Mutating a nanobody against a ubiquitin-like domain-containing protein

The target is a ubiquitin-like domain-containing protein from Percomorphaceae.

Target sequence, possibly a single domain: MGKIYQVTVHGLRGEKMNIDLCNTEEQMQKMTVRQLKEKIADRLPETAGQENVRLIFTDKMLEGDTTLLTEYGIQHMSVIHLVIKVPGGLKA

Starting nanobody, numbered sequentially along the chain: EVKLVESGGGLVQPGGSLRLSCAASGSTSSLSKEGWYRQTPGKQRDLVADITSSGFTFYGDSVKGRFTISRDNTKNTVYLQMNSLKPEDTAVYYCYGLSLGLDFYWGQGTQVTVSS

Predicted complex (target, then binder):
């Protein structure tokens, strides 16, 4: 029926997962950084709290929880770098 | 603090092979990922392949099985072996590095053209 819009998340220790975002273009145009972080936390419990996650698309840090993903140029099947913050610094 | 220099691009026929090299200098021990993006005119840069400091590799779906990324730690150089090249692989290929401090570094880009 409808297309499932996804991104691929690629971490520092070989984490690789497809994250389902939404199933309509209209929803995709409204998807925010906060919503992406929430969906990642559903798949990686250690990222709960959202402040523990740093996301990078190409060479841009994803900042501003209300900023739309499309403002960064993120689209279906974009690859997002993931860094998880842990006590004492960033997770290697 | 990190400088990246690509080499190995060029013109090749469909089905051919090329090997790209990316030599890194400077604070290279801070790099957590190294690899390649590519860009065609009017489009965003797309991740082609990368390798983490731990040796984990990633390949974009369109190149998986045809491209191989590797690293020579003694030379601080990352290689992209590109086999079975197709016209749609035509692009400028950019070496990149991502540091633990979240700094992103780009090379100058090298043109790869796949055409008969």
């Amino acid at each position: 029926m409808g297309k499932i819009y996804q991104v691929t998340v690629h971490g520092l220790r070989g984490e690789k997962m497809n994250i389902d975002l939404c199933n309509t273009e209209e929803q995709m145009q409204k998807m925010t950084v906060r919503q992406l972080k929430e969906k990642i936390a559903d798949r990686l419990p250690e990222t709960a709290g959202q402040e523990n996650v740093r996301l990078i698309f190409t060479d841009k840090m994803l900042e501003g929880d209300t900023t739309l993903l499309t403002e960064y140029g993120i689209q279906h099947m974009s690859v997002i770098h993931l860094v998880i913050k842990v006590p004492g610094g960033l997770k290697a | 603090e990190v400088k990246l220099v690509e080499s190995g691009g060029g013109l090749v026929q469909p089905g051919g092979s090329l090997r790209l090299s990316c030599a890194a200098s400077g604070s290279t021990s801070s790099l957590s990922k190294e690899g390649w993006y590519r860009q065609t005119p009017g489009k965003q840069r797309d991740l082609v392949a990368d390798i983490t400091s731990s040796g984990f590799t990633f390949y974009g779906d369109s190149v998986k099985g045809r491209f191989t990324i590797s690293r020579d730690n003694t030379k601080n150089t990352v290689y992209l072996q590109m086999n079975s090249l197709k016209p749609e692989d035509t692009a400028v290929y950019y070496c990149y590095g991502l540091s633990l401090g979240l700094d992103f570094y780009w090379g100058q880009g090298t043109q790869v053209t796949v055409s008969s």

All structures and binding changes described here are a model's predictions, not measurements.

1. What happens when the binder's Leu100 goes to Trp and Phe104 to Leu? Prediction: The modelled interaction gets much weaker, and the starting design stays. Leu100 only grazes the target, whereas Phe104 rests on target Ile56, Thr58 and Asp59. Leucine may cover that patch less well, but the variant has no reliable pose to inspect.

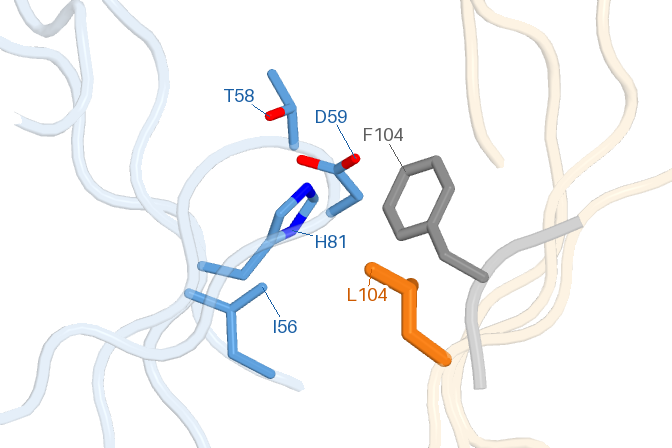
Phe104 to Leu, with the old side chain in gray, the new one in orange, and target Ile56, Thr58, Asp59 and His81 in blue. The close-ups each come from a single predicted structure, whose polar contacts are dashed; some don't hold up in repeat predictions, and the text doesn't count them.

2. How does the binder fare with Asp50 to Ser, Leu98 to Tyr and Leu102 to Ile? Prediction: These mutations are predicted to impair binding severely and are dropped. Asp50 originally hydrogen-bonds to target His10, and both leucines touch target Ile56. No dependable complex emerges, so a lost bond and disturbed packing are only possible causes.

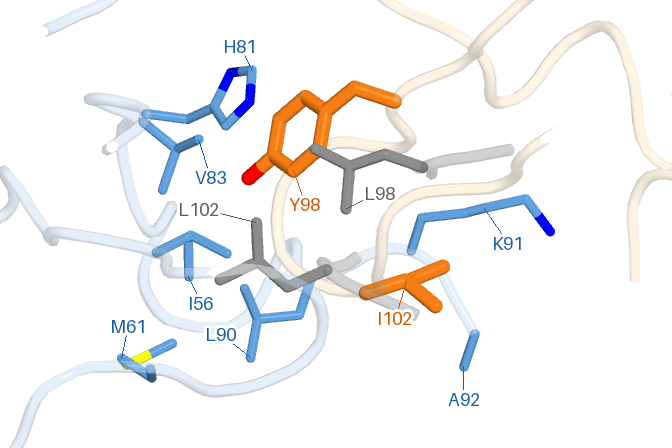
Leu102 to Ile and Leu98 to Tyr near target Ile56, Met61, His81 and Val83.

3. What about Asp50 to Tyr, Leu102 to Val and Phe104 to Thr? Prediction: Modelled binding is far weaker, and the starting design stands. The binder cannot be placed with confidence. Valine and threonine may be too short to cover the surface around target Ile56, while tyrosine may crowd target His10.

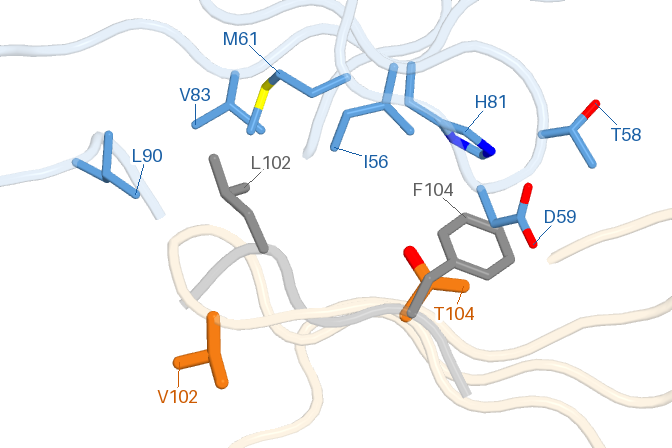
Leu102 to Val and Phe104 to Thr, overlaid on the earlier pose, near target Ile56, Thr58, Asp59 and Met61.

4. What comes of Phe56 to Tyr and Phe58 to Tyr? Prediction: The pair greatly impairs predicted binding and is discarded. Binder Phe56 lies against target Arg13 and Gly14, and binder Phe58 against target Thr8, His10, Lys16 and Val79. Each ring gains only a hydroxyl, which can be costly to bury, but the pose is too uncertain to confirm that explanation.

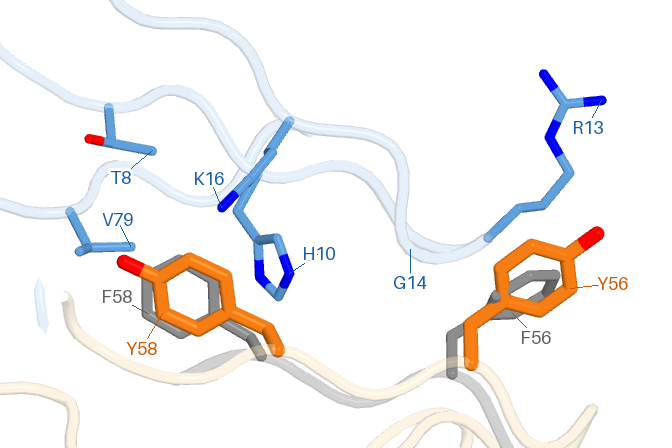
Phe56 to Tyr and Phe58 to Tyr beside target His10, Arg13, Gly14 and Val79.

5. What if Asp50 to Ser is paired with Leu100 to Trp? Prediction: The modelled interaction weakens sharply, so neither is kept. Serine removes the carboxylate that bonds to target His10, and tryptophan adds bulk near target Leu12 and Leu90. With no trustworthy structure, either could be responsible.

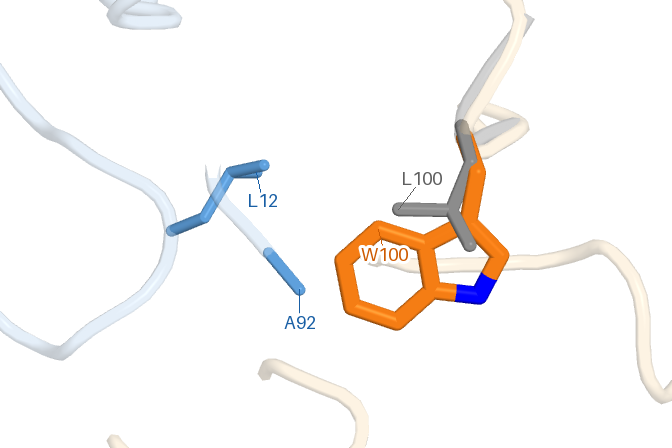
Leu100 to Trp, overlaid on the earlier pose, with target Leu12 and Ala92.

6. How does the binder respond to Lys33 to Phe and Leu100 to Arg? Prediction: The pair is predicted to improve binding, giving a new best design so far. Lys33's hydrogen bonds to the target's His10 backbone and His81 give way to a ring lying against target His10, Gly11, Leu12, His81 and Val83. Arg100 touches target Gly89 and makes a backbone-to-backbone hydrogen bond with target Leu90, which the leucine only brushed.

Target His81 also changes partners, now bonding to binder Asp50 and Tyr96 and no longer to Tyr37. The aromatic packing and rearranged bonds plausibly help, though neither mutation is tested alone.

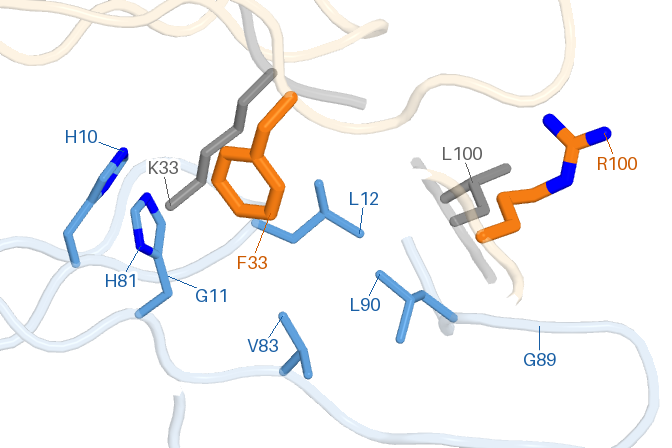
Lys33 to Phe and Leu100 to Arg with target His10, Leu12, His81, Gly89 and Leu90.

7. What follows from Ser32 to Thr and Asp50 to Tyr? Prediction: Computed binding falls far below that of the best design so far, and both are rejected. Binder Ser32 hardly meets the target, but Asp50 now bridges target His10 and His81. A bulky tyrosine probably cannot do the same, although the variant's placement is unresolved.

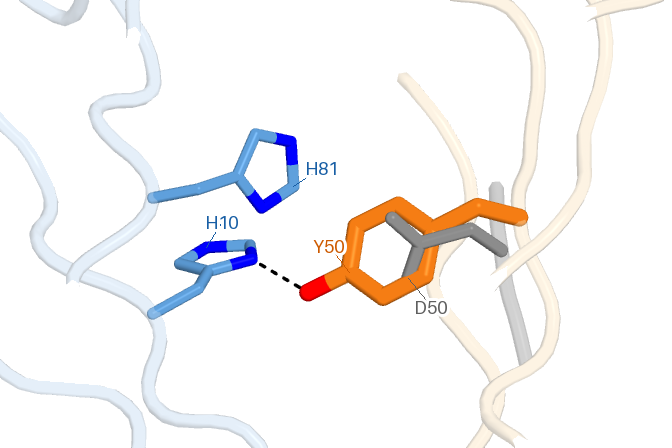
Asp50 to Tyr beside target His10 and His81.

8. What do Asp50 to Gln and Phe104 to Tyr do? Prediction: They are predicted to impair binding heavily and are not retained. Glutamine is longer than aspartate and uncharged, which may spoil the fit between the target histidines. Tyrosine adds a hydroxyl to the ring that meets target Ile56, Thr58 and Asp59. There is no credible pose to distinguish these effects.

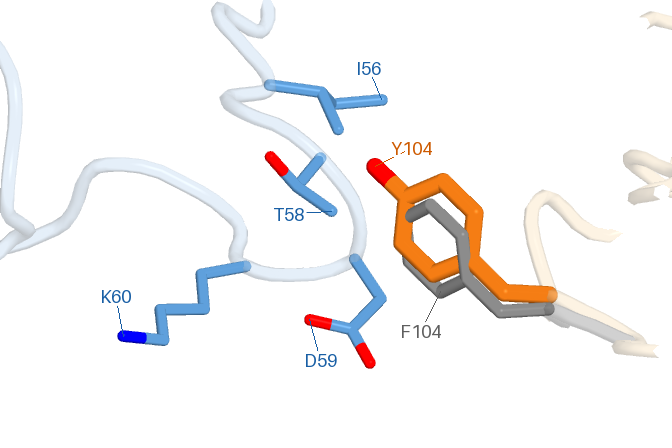
Phe104 to Tyr, overlaid on the earlier pose, near target Ile56, Thr58, Asp59 and Lys60.

9. What about Ser32 to Ile and Ser54 to Phe? Prediction: The modelled interaction gets stronger, and both are carried forward. Binder Ser54 has no steady contact, but Phe54 reaches target Leu12 and Arg13, while Ile32 stays peripheral like the serine it replaces. Binder Thr52 gains a hydrogen bond to the target's Leu12 backbone, and Phe33 loses target Val83. Covering the hydrophobic Leu12 is a likely benefit, though the gain belongs to the pair.

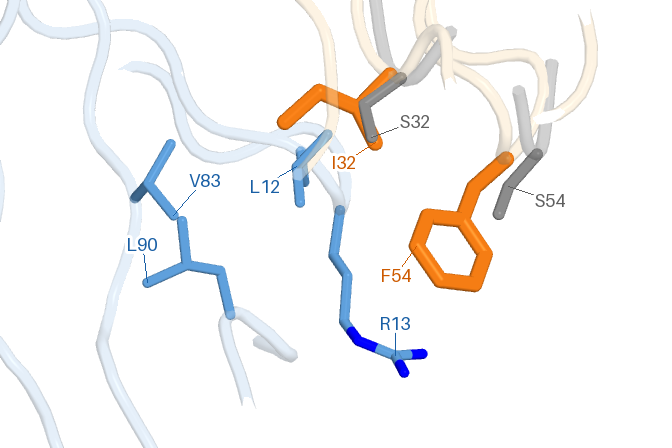
Ser32 to Ile and Ser54 to Phe with target Leu12, Arg13, Val83 and Leu90.

10. How do Ser53 to Asn and Phe104 to Leu affect the binder? Prediction: Modelled binding gets much weaker, and the trial 9 design stays. Either residue at binder position 53 merely skims target Leu12. Leu104 keeps target Asp59 but loses Ile56 and Thr58, and binder Trp106 loses its Thr58 contact and its hydrogen bond to Asp59. This suggests that the Phe104 ring both covers the patch and supports Trp106.

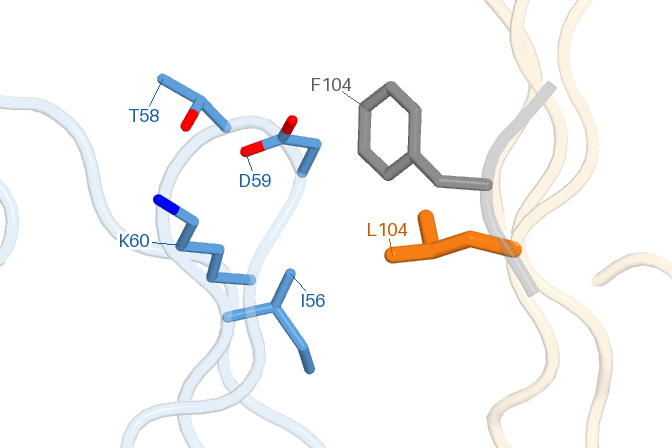
Phe104 to Leu near target Ile56, Thr58, Asp59 and Lys60.

11. What happens with Phe58 to Leu and Leu102 to Phe? Prediction: A large loss of binding is expected, and the pair is set aside. Binder position 58 gives up the ring that meets target His10 and Val79, while a ring replaces the leucine fitted against target Arg54, Met61 and Val83. One site may be underfilled and the other crowded, but the new contacts cannot be determined.

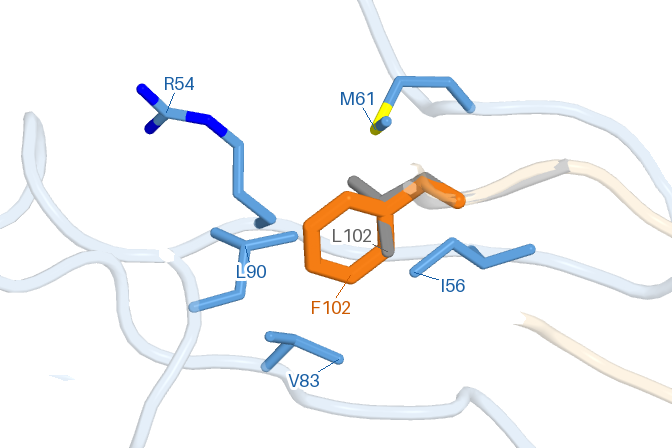
Leu102 to Phe, overlaid on the earlier pose, among target Arg54, Ile56, Met61 and Val83.

12. What results from Tyr96 to Phe, Leu98 to His and Leu102 to Glu? Prediction: The modelled interaction becomes far weaker, and none is adopted. Phe96 lacks the hydroxyl that bonds to target His81. The other mutations put polar groups where leucines face target Ile56, Met61 and Val83. That seems a poor match despite nearby target Arg54, though no firm pose supports the inference.

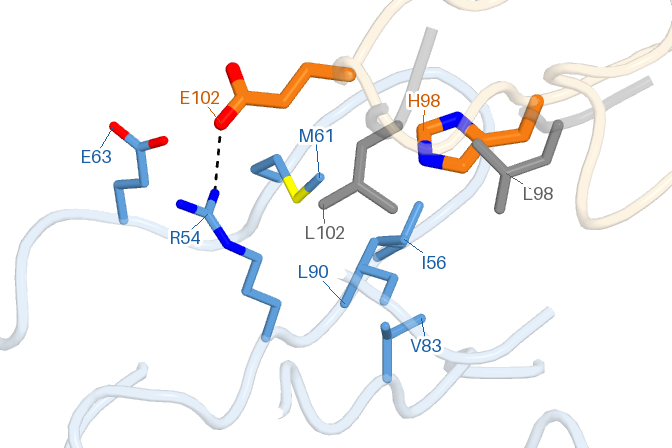
Leu102 to Glu and Leu98 to His near target Arg54, Ile56, Met61 and Val83.

13. What if Phe56 goes to Tyr and Phe104 to Ser? Prediction: Together they greatly impair computed binding and are dropped. The binding geometry is uncertain. Serine probably leaves the target's Thr58 and Asp59 uncovered, and the new hydroxyl near target Arg13 and Gly14 may also contribute.

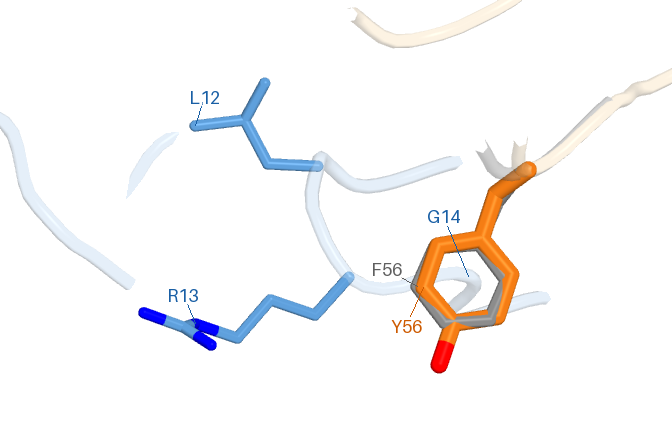
Phe56 to Tyr, overlaid on the earlier pose, beside target Leu12, Arg13 and Gly14.

14. How does the binder fare with Ile32 to Tyr and Phe56 to Tyr? Prediction: Its modelled interaction is much weaker, leaving the best design so far unchanged. Tyr32 makes fuller contact with target Leu12 and Val83, and Tyr56 still meets target Arg13 and Gly14. However, binder Phe58 loses target Lys16, and Trp106 loses its bond to target Asp59. These shifts do not clearly explain so large a drop.

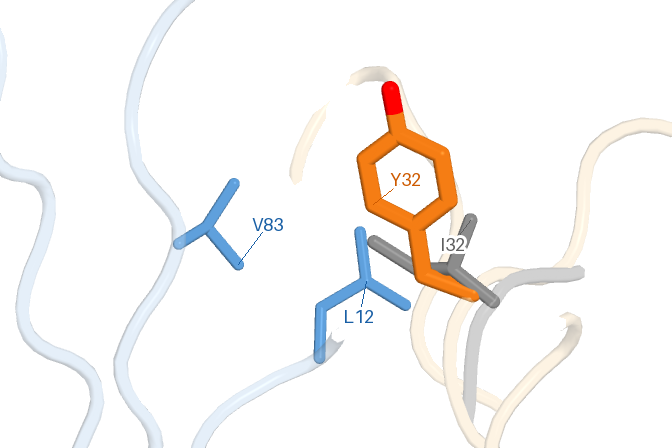
Ile32 to Tyr with target Leu12 and Val83.

15. What comes of Thr57 to Phe, Ser99 to Asp and Gly101 to Ser? Prediction: The mutations are predicted to improve binding, and all are kept. Binder position 57 only grazes target Lys16 before and after, and positions 99 and 101 make no steady contact. Elsewhere, binder Leu102 picks up target Ile56 while Phe58 loses target Lys16. The contacts leave the gain largely unexplained, although a change in loop shape is possible.

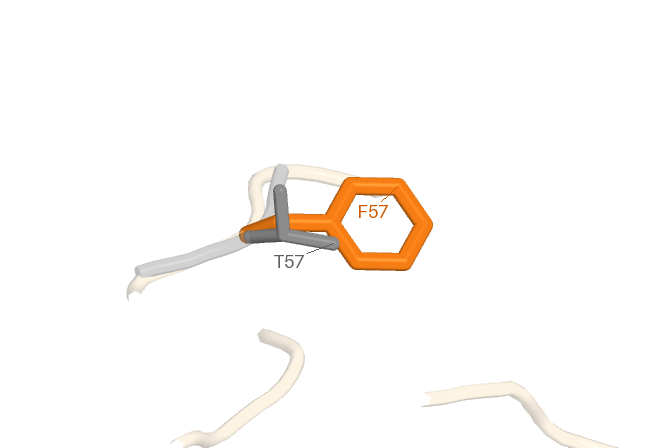
Thr57 to Phe, with no target residue near enough to be drawn.

16. What do Ile32 to Met, Tyr96 to Trp and Leu98 to Trp do? Prediction: They weaken the modelled interaction severely and are discarded. Met32 adds target Val83 to its Leu12 contact, and Trp98 spreads over target Ile56, Asp59 and Lys60 and bonds to the Thr58 backbone. Yet Trp96 touches target His81 without the former hydrogen bond, and binder Phe33, Phe58 and Leu102 lose target His10, Val79 and Arg54, respectively. Despite other new contacts, the bulk may displace more useful ones.

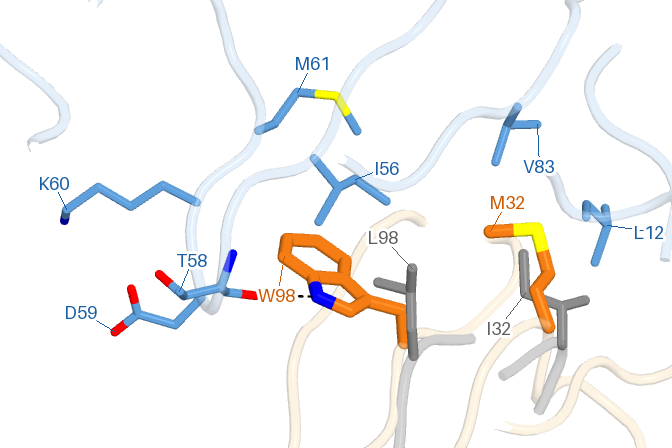
Leu98 to Trp and Ile32 to Met with target Leu12, Ile56, Thr58, Asp59, Lys60 and Val83.

17. What about Arg100 to Phe and Phe104 to Thr? Prediction: Expected binding is far weaker, and neither is kept. Binder Arg100 by now only brushes target Leu90, whereas Phe104 rests on target Thr58 and Asp59. Losing that ring is a plausible cause, but the model finds no convincing arrangement for the variant.

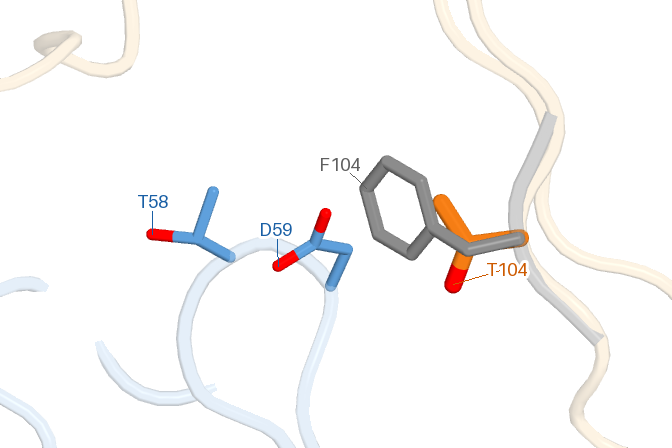
Phe104 to Thr, overlaid on the earlier pose, beside target Thr58 and Asp59.

Which design is best overall? The trial 15 design is predicted to bind far better than the start, with a confidently modelled interface. It carries Ser32 to Ile, Lys33 to Phe, Ser54 to Phe, Thr57 to Phe, Ser99 to Asp, Leu100 to Arg and Gly101 to Ser.

Final sequence: EVKLVESGGGLVQPGGSLRLSCAASGSTSSLIFEGWYRQTPGKQRDLVADITSFGFFFYGDSVKGRFTISRDNTKNTVYLQMNSLKPEDTAVYYCYGLDRSLDFYWGQGTQVTVSS

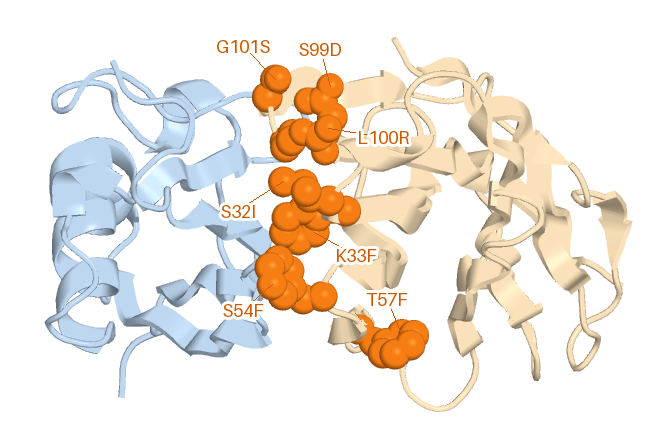
The final complex, with the target in pale blue, the binder in pale orange and the side chains that differ from the start as orange spheres.

What does this target want from a binder? The predictions favor hydrogen bonds to its histidines, surrounded by nonpolar packing. The binder's short, acidic Asp50 bridges target His10 and His81, Tyr96 offers His81 a hydroxyl, and Phe33 lies against both histidines. Binder Ile32, Thr52, Phe54 and Phe56 cover the target's Leu12 to Gly14 stretch, while Phe58 and Leu47 meet target Val79. Leucine at binder position 102 suits target Arg54, Ile56, Met61 and Val83, and the aromatic Phe104 and Trp106 cover target Thr58 and Asp59.

The predictions disfavor every variant that replaces binder Asp50, Leu102 or Phe104, adds a hydroxyl to Phe56, or removes the one on Tyr96. Extra bulk at established contacts also tends to fare poorly, even when it touches more of the target. Because the mutations always come in groups, these preferences are inferred from combinations.